# Exploring a minibinder for indole-3-glycerol-phosphate synthase

The target was indole-3-glycerol-phosphate synthase from Actinomycetota.

Target sequence: MTGQRRLSQAISEGDGISLIAPAVDANAASAAERGGAEGVVVQANLPGVRDATGLPILWRLDAQPAEALGAGADALLLPAAALEEDAEHVERRWREAHDIGLECVVEVRDADELELALERLDPEIFLLAPEEASDADDPLESVLDLLPDIPAGKLAIADVEVTTPDEIAELERAGVDAVIVASHNLAGLVRAAPPEV

Starting binder: MSREEGRRALRRLLSRAGELSEEEQKELIESYFDAAAEAENEEEEDRSLESFRERLRAAIGDEELFEELAVRFRRFFYLFVYIFRKAQ

Backbone model:
Amino acid sequence: MTGQRRLSQAISEGDGISLIAPAVDANAASAAERGGAEGVVVQANLPGVRDATGLPILWRLDAQPAEALGAGADALLLPAAALEEDAEHVERRWREAHDIGLECVVEVRDADELELALERLDPEIFLLAPEEASDADDPLESVLDLLPDIPAGKLAIADVEVTTPDEIAELERAGVDAVIVASHNLAGLVRAAPPEV
Amino acid sequence: MSREEGRRALRRLLSRAGELSEEEQKELIESYFDAAAEAENEEEEDRSLESFRERLRAAIGDEELFEELAVRFRRFFYLFVYIFRKAQ
């Protein structure tokens, strides 16, 4: 059974930024849901994960859309980098996913990939996964630097290692819709309801 | 992104709003950067952005264009706030 909400709904309808947790097995997925995550990301077809959680599941792996949907994924990741090597293959997977009702998340690592993804696919959901080019790089700044080029109305998931509530707040205020956080940091990053103003 | 690269990007965005003269665009962008650099806490940052948003709303008649620019300016604002805070 797929999740009770589509990934896009889960990360857009909440108050503030959603936390997405990686899961390496069914127990981790269940723990992420109990810990307050609003989505789960997996890097392999993992037994029992679908049954262990009602959260949306993002497949961050190379898979056929029908395989992902049949195994219970709610979204499939497509790397924009692959557009440079074989755009027709990526575009075919994009169409196939949409034909069967599977959402796609397009991973972009820099401004050139973001531009290419917009031109070729015009995605509704981006995963911003900047690469570290040197020791002086600030991945949080790199995410914030990509964000202004995403058109209004589209959703952004940040894939950047953040460990503190202040970092979460930076992303939230800038308008990031979700962030992937390490499972062991989840408890410290889940926020109480905002105070009344 | 450098400060000068940011200015060029924001001017390019504002140039899409034909209601604003070049001088008005420059003034809006400089007051926007000043606000991002001068804010001392999150409350001041958020309030400054909301004030800028209202100025943008008053200046742009096309609602669809206004909404797009408002989103993009919000994203740039918090990028610059972050950059300026690090420089201290």
């Amino acid at each position: 059974m797929t999740g009770q909400r589509r990934l896009s709904q889960a990360i857009s309808e909440g108050d503030g930024i959603s936390l997405i947790a990686p899961a390496v097995d069914a127990n981790a997925a269940s723990a992420a849901e109990r810990g307050g995550a609003e989505g789960v990301v997996v890097q392999a077809n993992l037994p029992g994960v679908r049954d262990a959680t009602g959260l949306p599941i993002l497949w961050r792996l190379d898979a056929q859309p029908a395989e992902a949907l049949g195994a219970g994924a709610d979204a499939l990741l497509l790397p924009a980098a692959a557009l440079e090597e074989d755009a027709e293959h990526v575009e075919r997977r994009w169409r196939e996913a949409h034909d069967i009702g599977l959402e796609c998340v397009v991973e972009v690592r820099d401004a050139d990939e973001l531009e290419l993804a917009l031109e070729r696919l015009d995605p509704e959901i981006f995963l911003l996964a900047p690469e570290e080019a040197s020791d002086a790089d600030d991945p949080l700044e790199s995410v914030l630097d990509l964000l202004p080029d995403i058109p209004a109305g589209k959703l952004a998931i940040a894939d950047v290692e953040v460990t503190t509530p202040d970092e979460i707040a930076e992303l939230e205020r800038a308008g990031v819709d979700a962030v992937i956080v390490a499972s062991h940091n989840l408890a410290g990053l889940v926020r109480a309801a905002p105070p009344e103003v | 992104m450098s400060r000068e690269e940011g200015r060029r990007a924001l001017r390019r965005l504002l140039s899409r709003a034909g209601e604003l003269s070049e001088e008005e665009q420059k003034e809006l962008i400089e007051s926007y950067f000043d606000a991002a650099a001068e804010a001392e806490n999150e409350e001041e940052e958020d309030r400054s952005l909301e004030s800028f948003r209202e100025r943008l709303r008053a200046a742009i008649g096309d609602e669809e264009l206004f909404e797009e620019l408002a989103v993009r300016f919000r994203r740039f604002f918090y990028l610059f706030v972050y950059i300026f805070r690090k420089a201290q």

Nothing here was measured: every structure and outcome came from a structure prediction model.

## 1. R72L

The swap R72L put leucine in place of the binder's Arg72, which only grazed the target from Pro148 to Pro151. The variant came out far behind in the prediction, so the starting design remained the parent, the best design so far. The model could no longer place the binder with confidence. Arginine's charge may have mattered near the target's Asp149, even without a salt bridge.

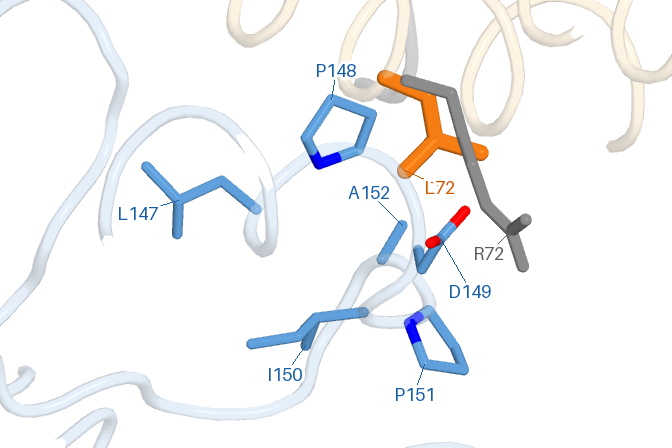
R72L beside target residues Leu147 to Ala152, with the old side chain in gray, the new one in orange and the target in blue. Here and below, any dashes link polar atoms that lie close in one sampled model; the text goes by what most predictions agree on, which may be fewer bonds.

## 2. E68K

E68K reversed the charge of the binder's Glu68, a fourth-helix residue in light contact with the target's Ala152. By the model, this variant was less likely to bind, and it was dropped. Lysine brushed Ala152 much as glutamate had, and the binder's Lys86 gained packing against the target's Asp138. These contacts did not explain the setback.

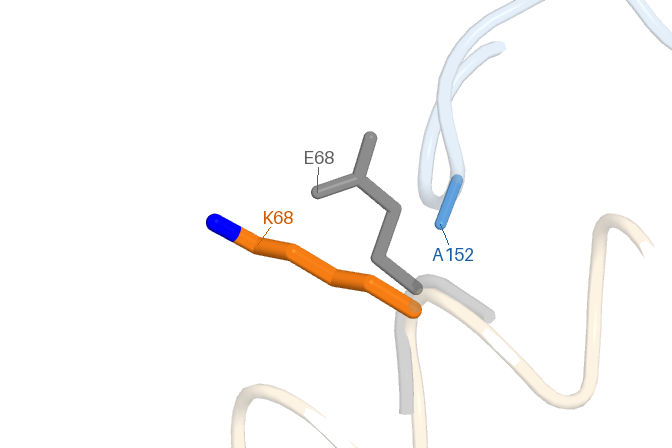
E68K next to the target's Ala152.

## 3. L79K

Further along that helix, the binder's Leu79 rested against the target's Leu144 and Asp145. Swapping it for lysine left the variant far behind the parent in the prediction. Lys79 kept both neighbors and even formed a salt bridge with Asp145. That pairing probably could not repay the cost of putting a charge beside the hydrophobic Leu144.

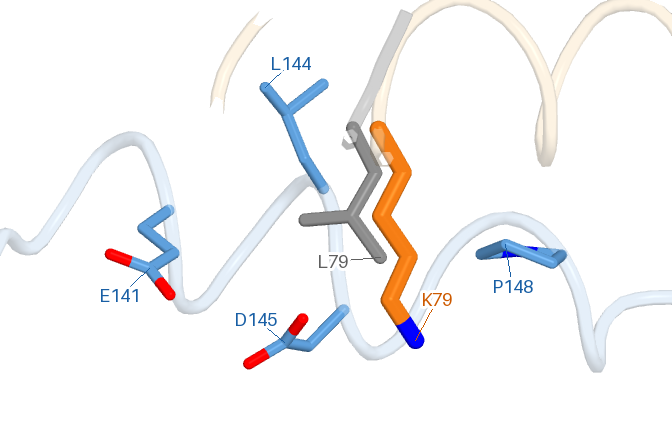
L79K with the target's Glu141, Leu144, Asp145 and Pro148.

## 4. E45M

Glu45, on the binder's third helix, formed a salt bridge with the target's Arg173. With uncharged methionine there, the binder was much less likely to bind, by the model, and the parent stayed. Met45 hardly reached Arg173, while the binder's Glu42 lost its packing against that arginine and Asp46 lost its salt bridge. These acidic residues seemed to work as a group.

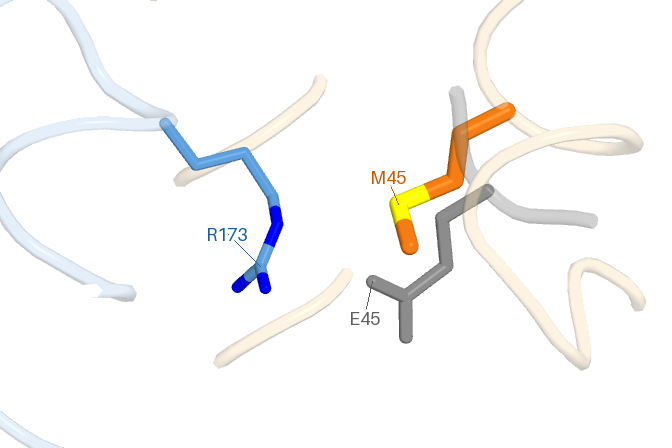
E45M beside the target's Arg173.

## 5. R75K

The binder's Arg75 hydrogen-bonded to the target backbone at Leu147 and Ile150 and lay against Leu147 and Pro148. R75K, which preserved the positive charge, came out behind in the prediction and was not kept. Lysine made the same contacts, and the binder's Tyr78 added a hydrogen bond to the target's Arg173. Arginine's broad, flat guanidinium group may simply span backbone carbonyls better than lysine's amine can.

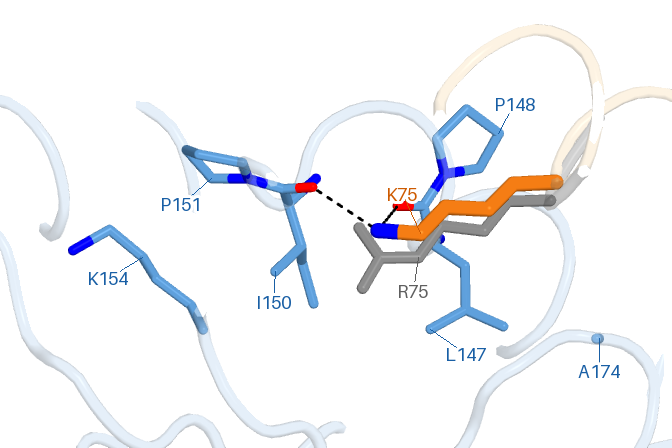
R75K among the target's Leu147, Pro148, Ile150, Pro151, Lys154 and Ala174.

## 6. R75E

R75E placed an acid where the binder's Arg75 had bonded to the backbone of the target's Leu147 and Ile150. The prediction put this variant far behind the parent. No reliable binding arrangement emerged. Glutamate normally cannot donate hydrogen bonds to carbonyl oxygens, and its negative charge would likely be unwelcome among them.

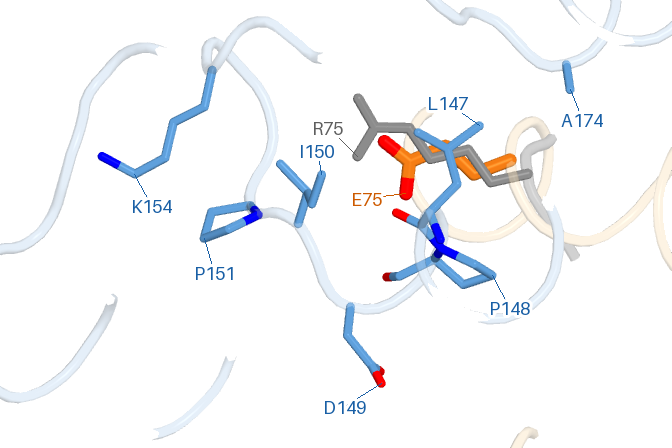
R75E laid onto the parent's pose, near target residues Leu147 to Pro151, Lys154 and Ala174.

## 7. M1P

Met1, in the loop that began the binder, made only glancing contact with the target's Glu141 and Asp145. Replacing it with proline made binding much less likely, by the model, and the swap was discarded. The binder's position on the target became uncertain. Methionine's faint contacts offered no explanation for so large an effect.

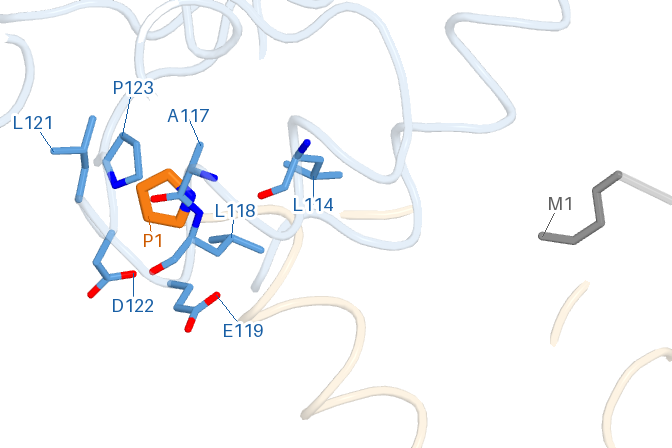
M1P laid onto the parent's pose, with target residues including Leu114, Leu118, Leu121 and Asp122.

## 8. E45A

E45A trimmed the binder's Glu45, a salt-bridge partner of the target's Arg173, down to a methyl side chain. The variant finished far behind the parent in the prediction. Ala45 had no consistent contact with the target. Since long methionine and short alanine both fared badly, the missing carboxylate was a likelier cause than size.

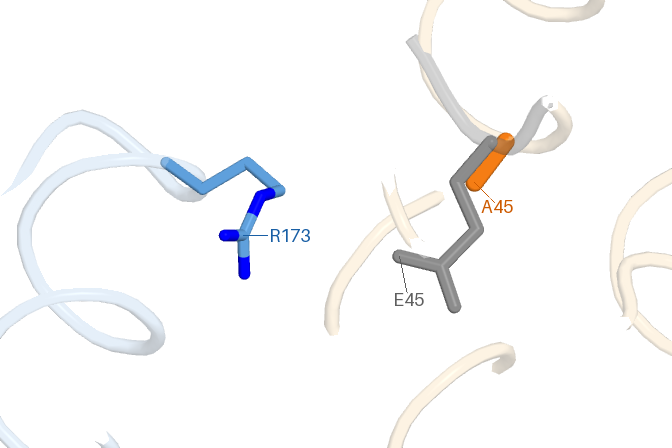
E45A near the target's Arg173.

## 9. I83N

The binder's Ile83, late in the fourth helix, leaned on the target's Glu141. With polar asparagine in its place, the design was far less likely to bind than the parent, by the model. It had no dependable docked position. Although glutamate ends in a charge, its stem is hydrocarbon, and isoleucine probably suited that surface. Asparagine also tends to weaken helices.

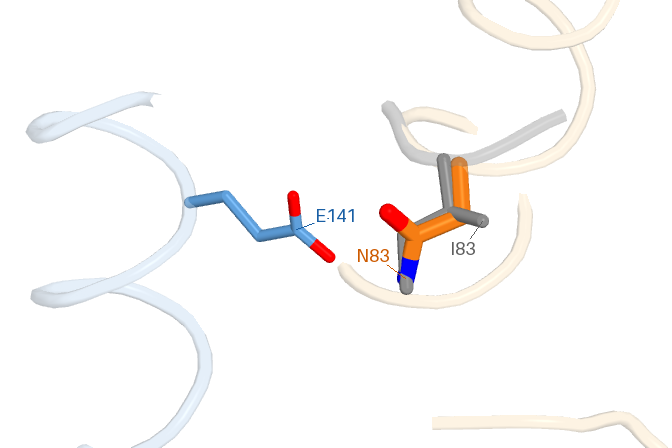
I83N beside the target's Glu141.

## 10. Y82N

Y82N exchanged the binder's Tyr82 for asparagine. The tyrosine hydrogen-bonded to the target's Asp138 and nestled among Asp138, Leu140, Glu141, Leu144 and Glu170. In the prediction the variant fell far behind, and it was set aside. The model did not settle on a complex. Asparagine was presumably too small to cover this patch while also reaching Asp138.

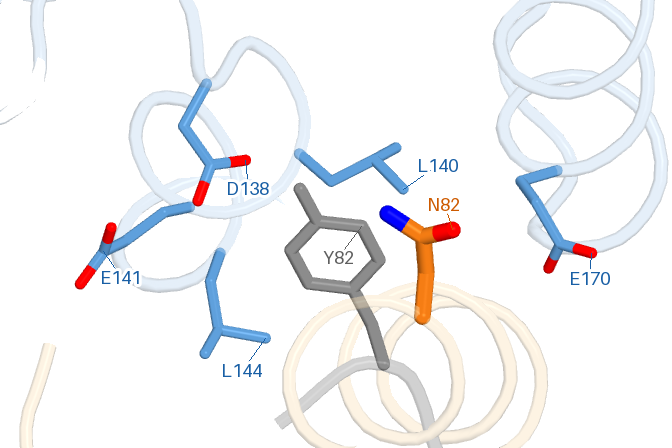
Y82N with the target's Asp138, Leu140, Glu141, Leu144 and Glu170.

## 11. V71K

The binder's Val71 sat against Ala152 in a target loop, and V71K made it long and charged. By the model, binding became much less likely than for the parent. Lys71 still lay against Ala152, so the contact itself survived. A compact hydrophobic side chain was probably a better match for alanine, whose methyl group offers nothing to a charge.

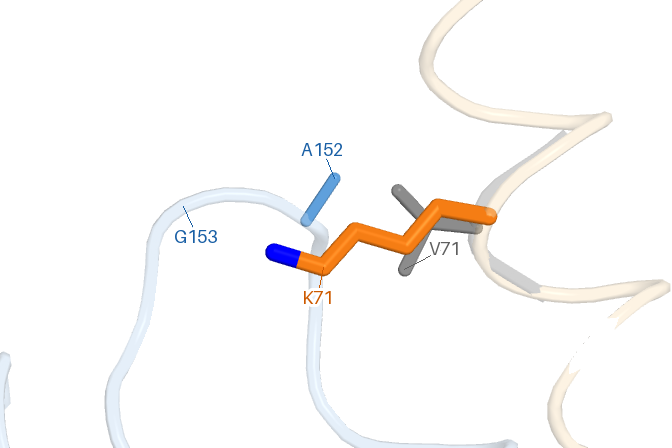
V71K next to the target's Ala152 and Gly153.

## 12. R75F

R75F substituted an aromatic ring for the binder's Arg75, which both pressed against the target's Leu147 and Pro148 and bonded to the nearby backbone. This variant came out far behind the parent in the prediction. Its placement on the target was unresolved. Bulk apparently could not replace a positively charged hydrogen-bond donor, which would also explain why lysine cost less than either glutamate or phenylalanine.

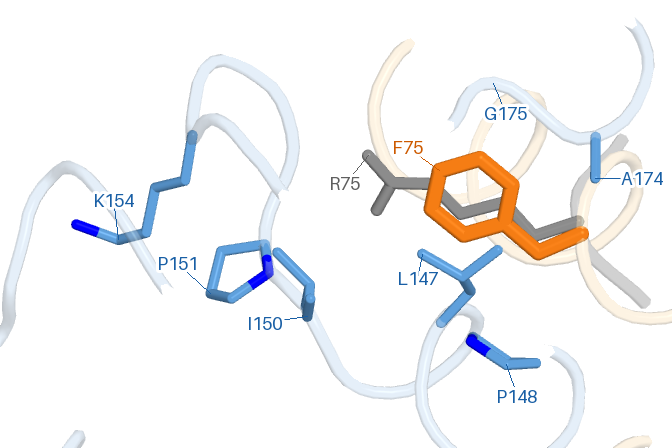
R75F among target residues including Leu147, Pro148, Ile150, Lys154 and Ala174.

## 13. E42P

E42P introduced proline into the binder's third helix, where Glu42 lay against the target's Arg173 and formed a salt bridge with it. The variant was more likely to bind, by the model, and became the new parent. Pro42 only skimmed Arg173, but the binder's Arg74 gained a hydrogen bond to the backbone of the target's Glu172. Proline can suit the first turn of a helix, so it may have steadied the local backbone while the binder's Glu45 and Asp46 continued to hold Arg173.

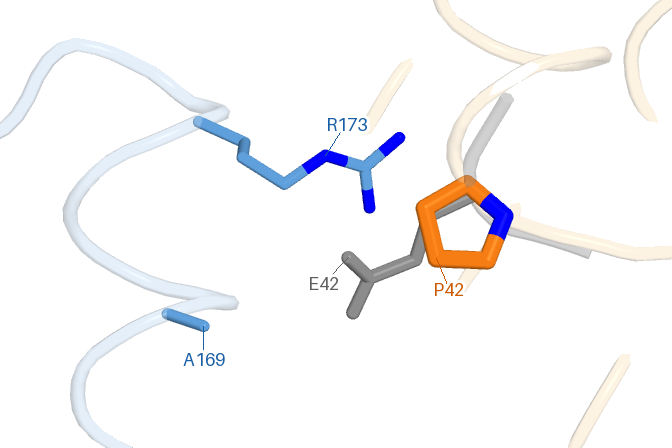
E42P near the target's Ala169 and Arg173.

## 14. A9R

Ala9, on the binder's first helix, had no lasting contact with the target. Swapping it for arginine brought the variant out ahead in the prediction, and the parent now carried both E42P and A9R. Arg9 formed salt bridges with the target's Asp145 and Asp149 and hydrogen-bonded to the Asp145 backbone. Elsewhere, the binder's Glu68 gained a hydrogen bond to the backbone of the target's Ala152, while Arg74 lost its bond to the target's Glu172. The gain likely came from a long, positive side chain reaching acids that alanine could not.

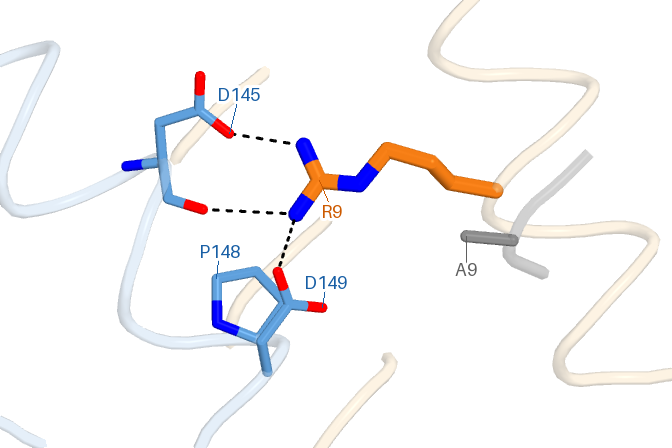
A9R with the target's Asp145, Pro148 and Asp149.

## 15. E68W

In this parent, the binder's Glu68 touched the target's Ala152 and hydrogen-bonded to its backbone. Tryptophan at that position made the design less likely to bind, by the model, and was not adopted. Trp68 found no regular partner, although the backbone of the binder's Met1 picked up a hydrogen bond to the target's Glu141. Losing the hold on Ala152 plausibly outweighed that addition.

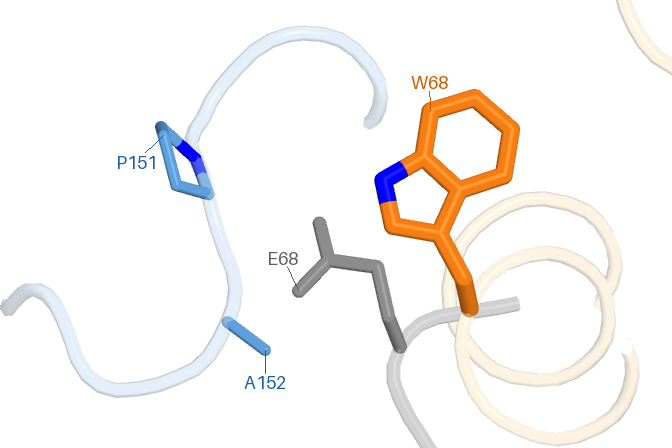
E68W beside the target's Pro151 and Ala152.

## 16. F80L

F80L shrank the binder's Phe80, a fourth-helix residue that did not steadily engage the target. The variant came out about level in the prediction, and the parent was retained. Leu80 stayed out of the interface as well, suggesting that another hydrophobic side chain could fill the same role in the binder.

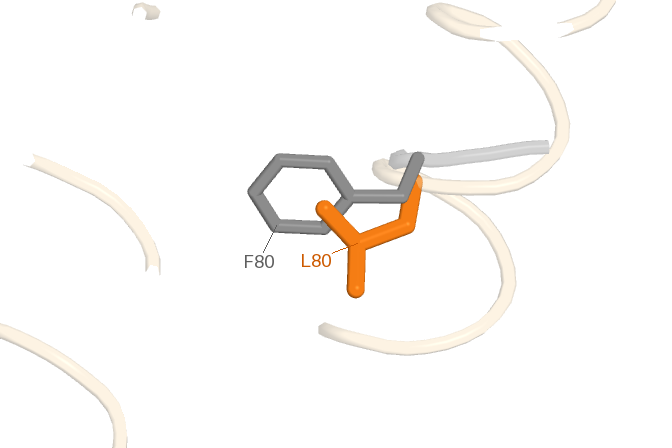
F80L, with no target residue close enough to be drawn.

## 17. E68F

E68F put phenylalanine in place of the binder's Glu68, the residue bonded to the backbone of the target's Ala152. The prediction placed it behind the parent. Like tryptophan, Phe68 made no persistent target contact, and the bond between the binder's Met1 backbone and the target's Glu141 appeared again. With lysine and both aromatics trailing, glutamate's charge or its ability to accept a hydrogen bond seemed to suit this loop.

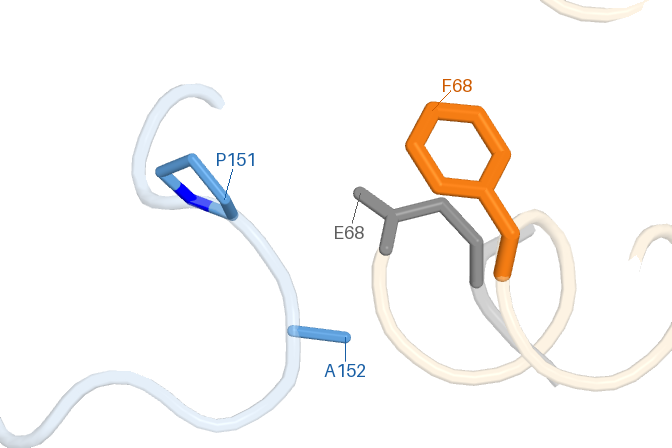
E68F beside the target's Pro151 and Ala152.

## 18. F33L

Phe33, on the binder's second helix, made no sustained contact with the target. With leucine there, the design was about as likely to bind as the parent, by the model, and the swap was not carried forward. Leu33 also lacked a target partner, probably why the change mattered so little.

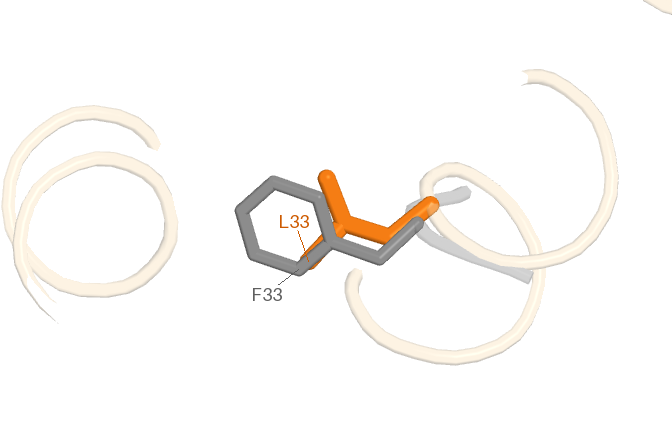
F33L, with no target residue near enough to show.

## The final design

The best design overall carried A9R and E42P. It came out ahead of the starting binder in the prediction, and its interface was modelled with confidence.

Final binder: MSREEGRRRLRRLLSRAGELSEEEQKELIESYFDAAAEAENPEEEDRSLESFRERLRAAIGDEELFEELAVRFRRFFYLFVYIFRKAQ

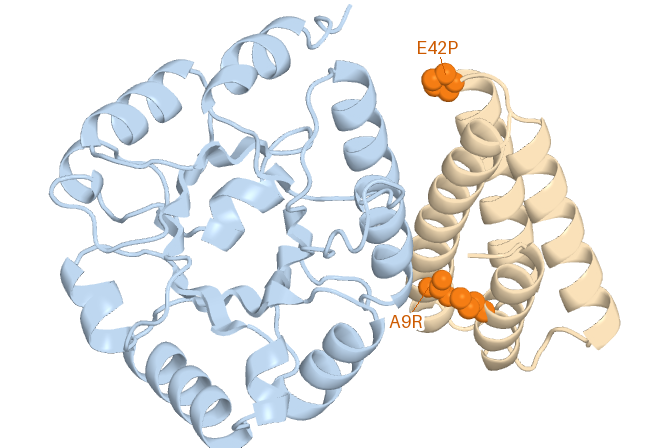
The whole final complex, with the target in pale blue, the binder in pale orange and the changed side chains, Arg9 and Pro42, as orange spheres.

## What this target wants from a binder

The predictions favored an interface carried by the binder's fourth helix. Position 75 did best with arginine, donating hydrogen bonds to the target backbone at Leu147 and Ile150. Position 82 favored tyrosine, whose ring covered the target's Leu140 and Leu144 while it bonded to Asp138. Hydrophobic side chains suited binder positions 71, 79 and 83, and glutamate suited position 68, beside the target's Ala152. The binder's Arg74, Phe76, Tyr78 and Lys86 also made contacts, but were never varied.

Around that helix, the model favored complementary charges. The target's Arg173 paired with the binder's Glu45 and Asp46, and removing the acid at 45 was very costly. Position 42 did better as proline, whose backbone hydrogen-bonded to Arg173 in the final complex. On the first helix, arginine at position 9 reached the target's Asp145 and Asp149.

The predictions argued against lysine at the hydrophobic positions 71 and 79, even when it added a salt bridge, and against asparagine at 82 or 83. Lightly engaged residues were not automatically free to change either: leucine was tolerated at 33 and 80, away from the interface, but R72L and M1P each made predicted binding far less likely.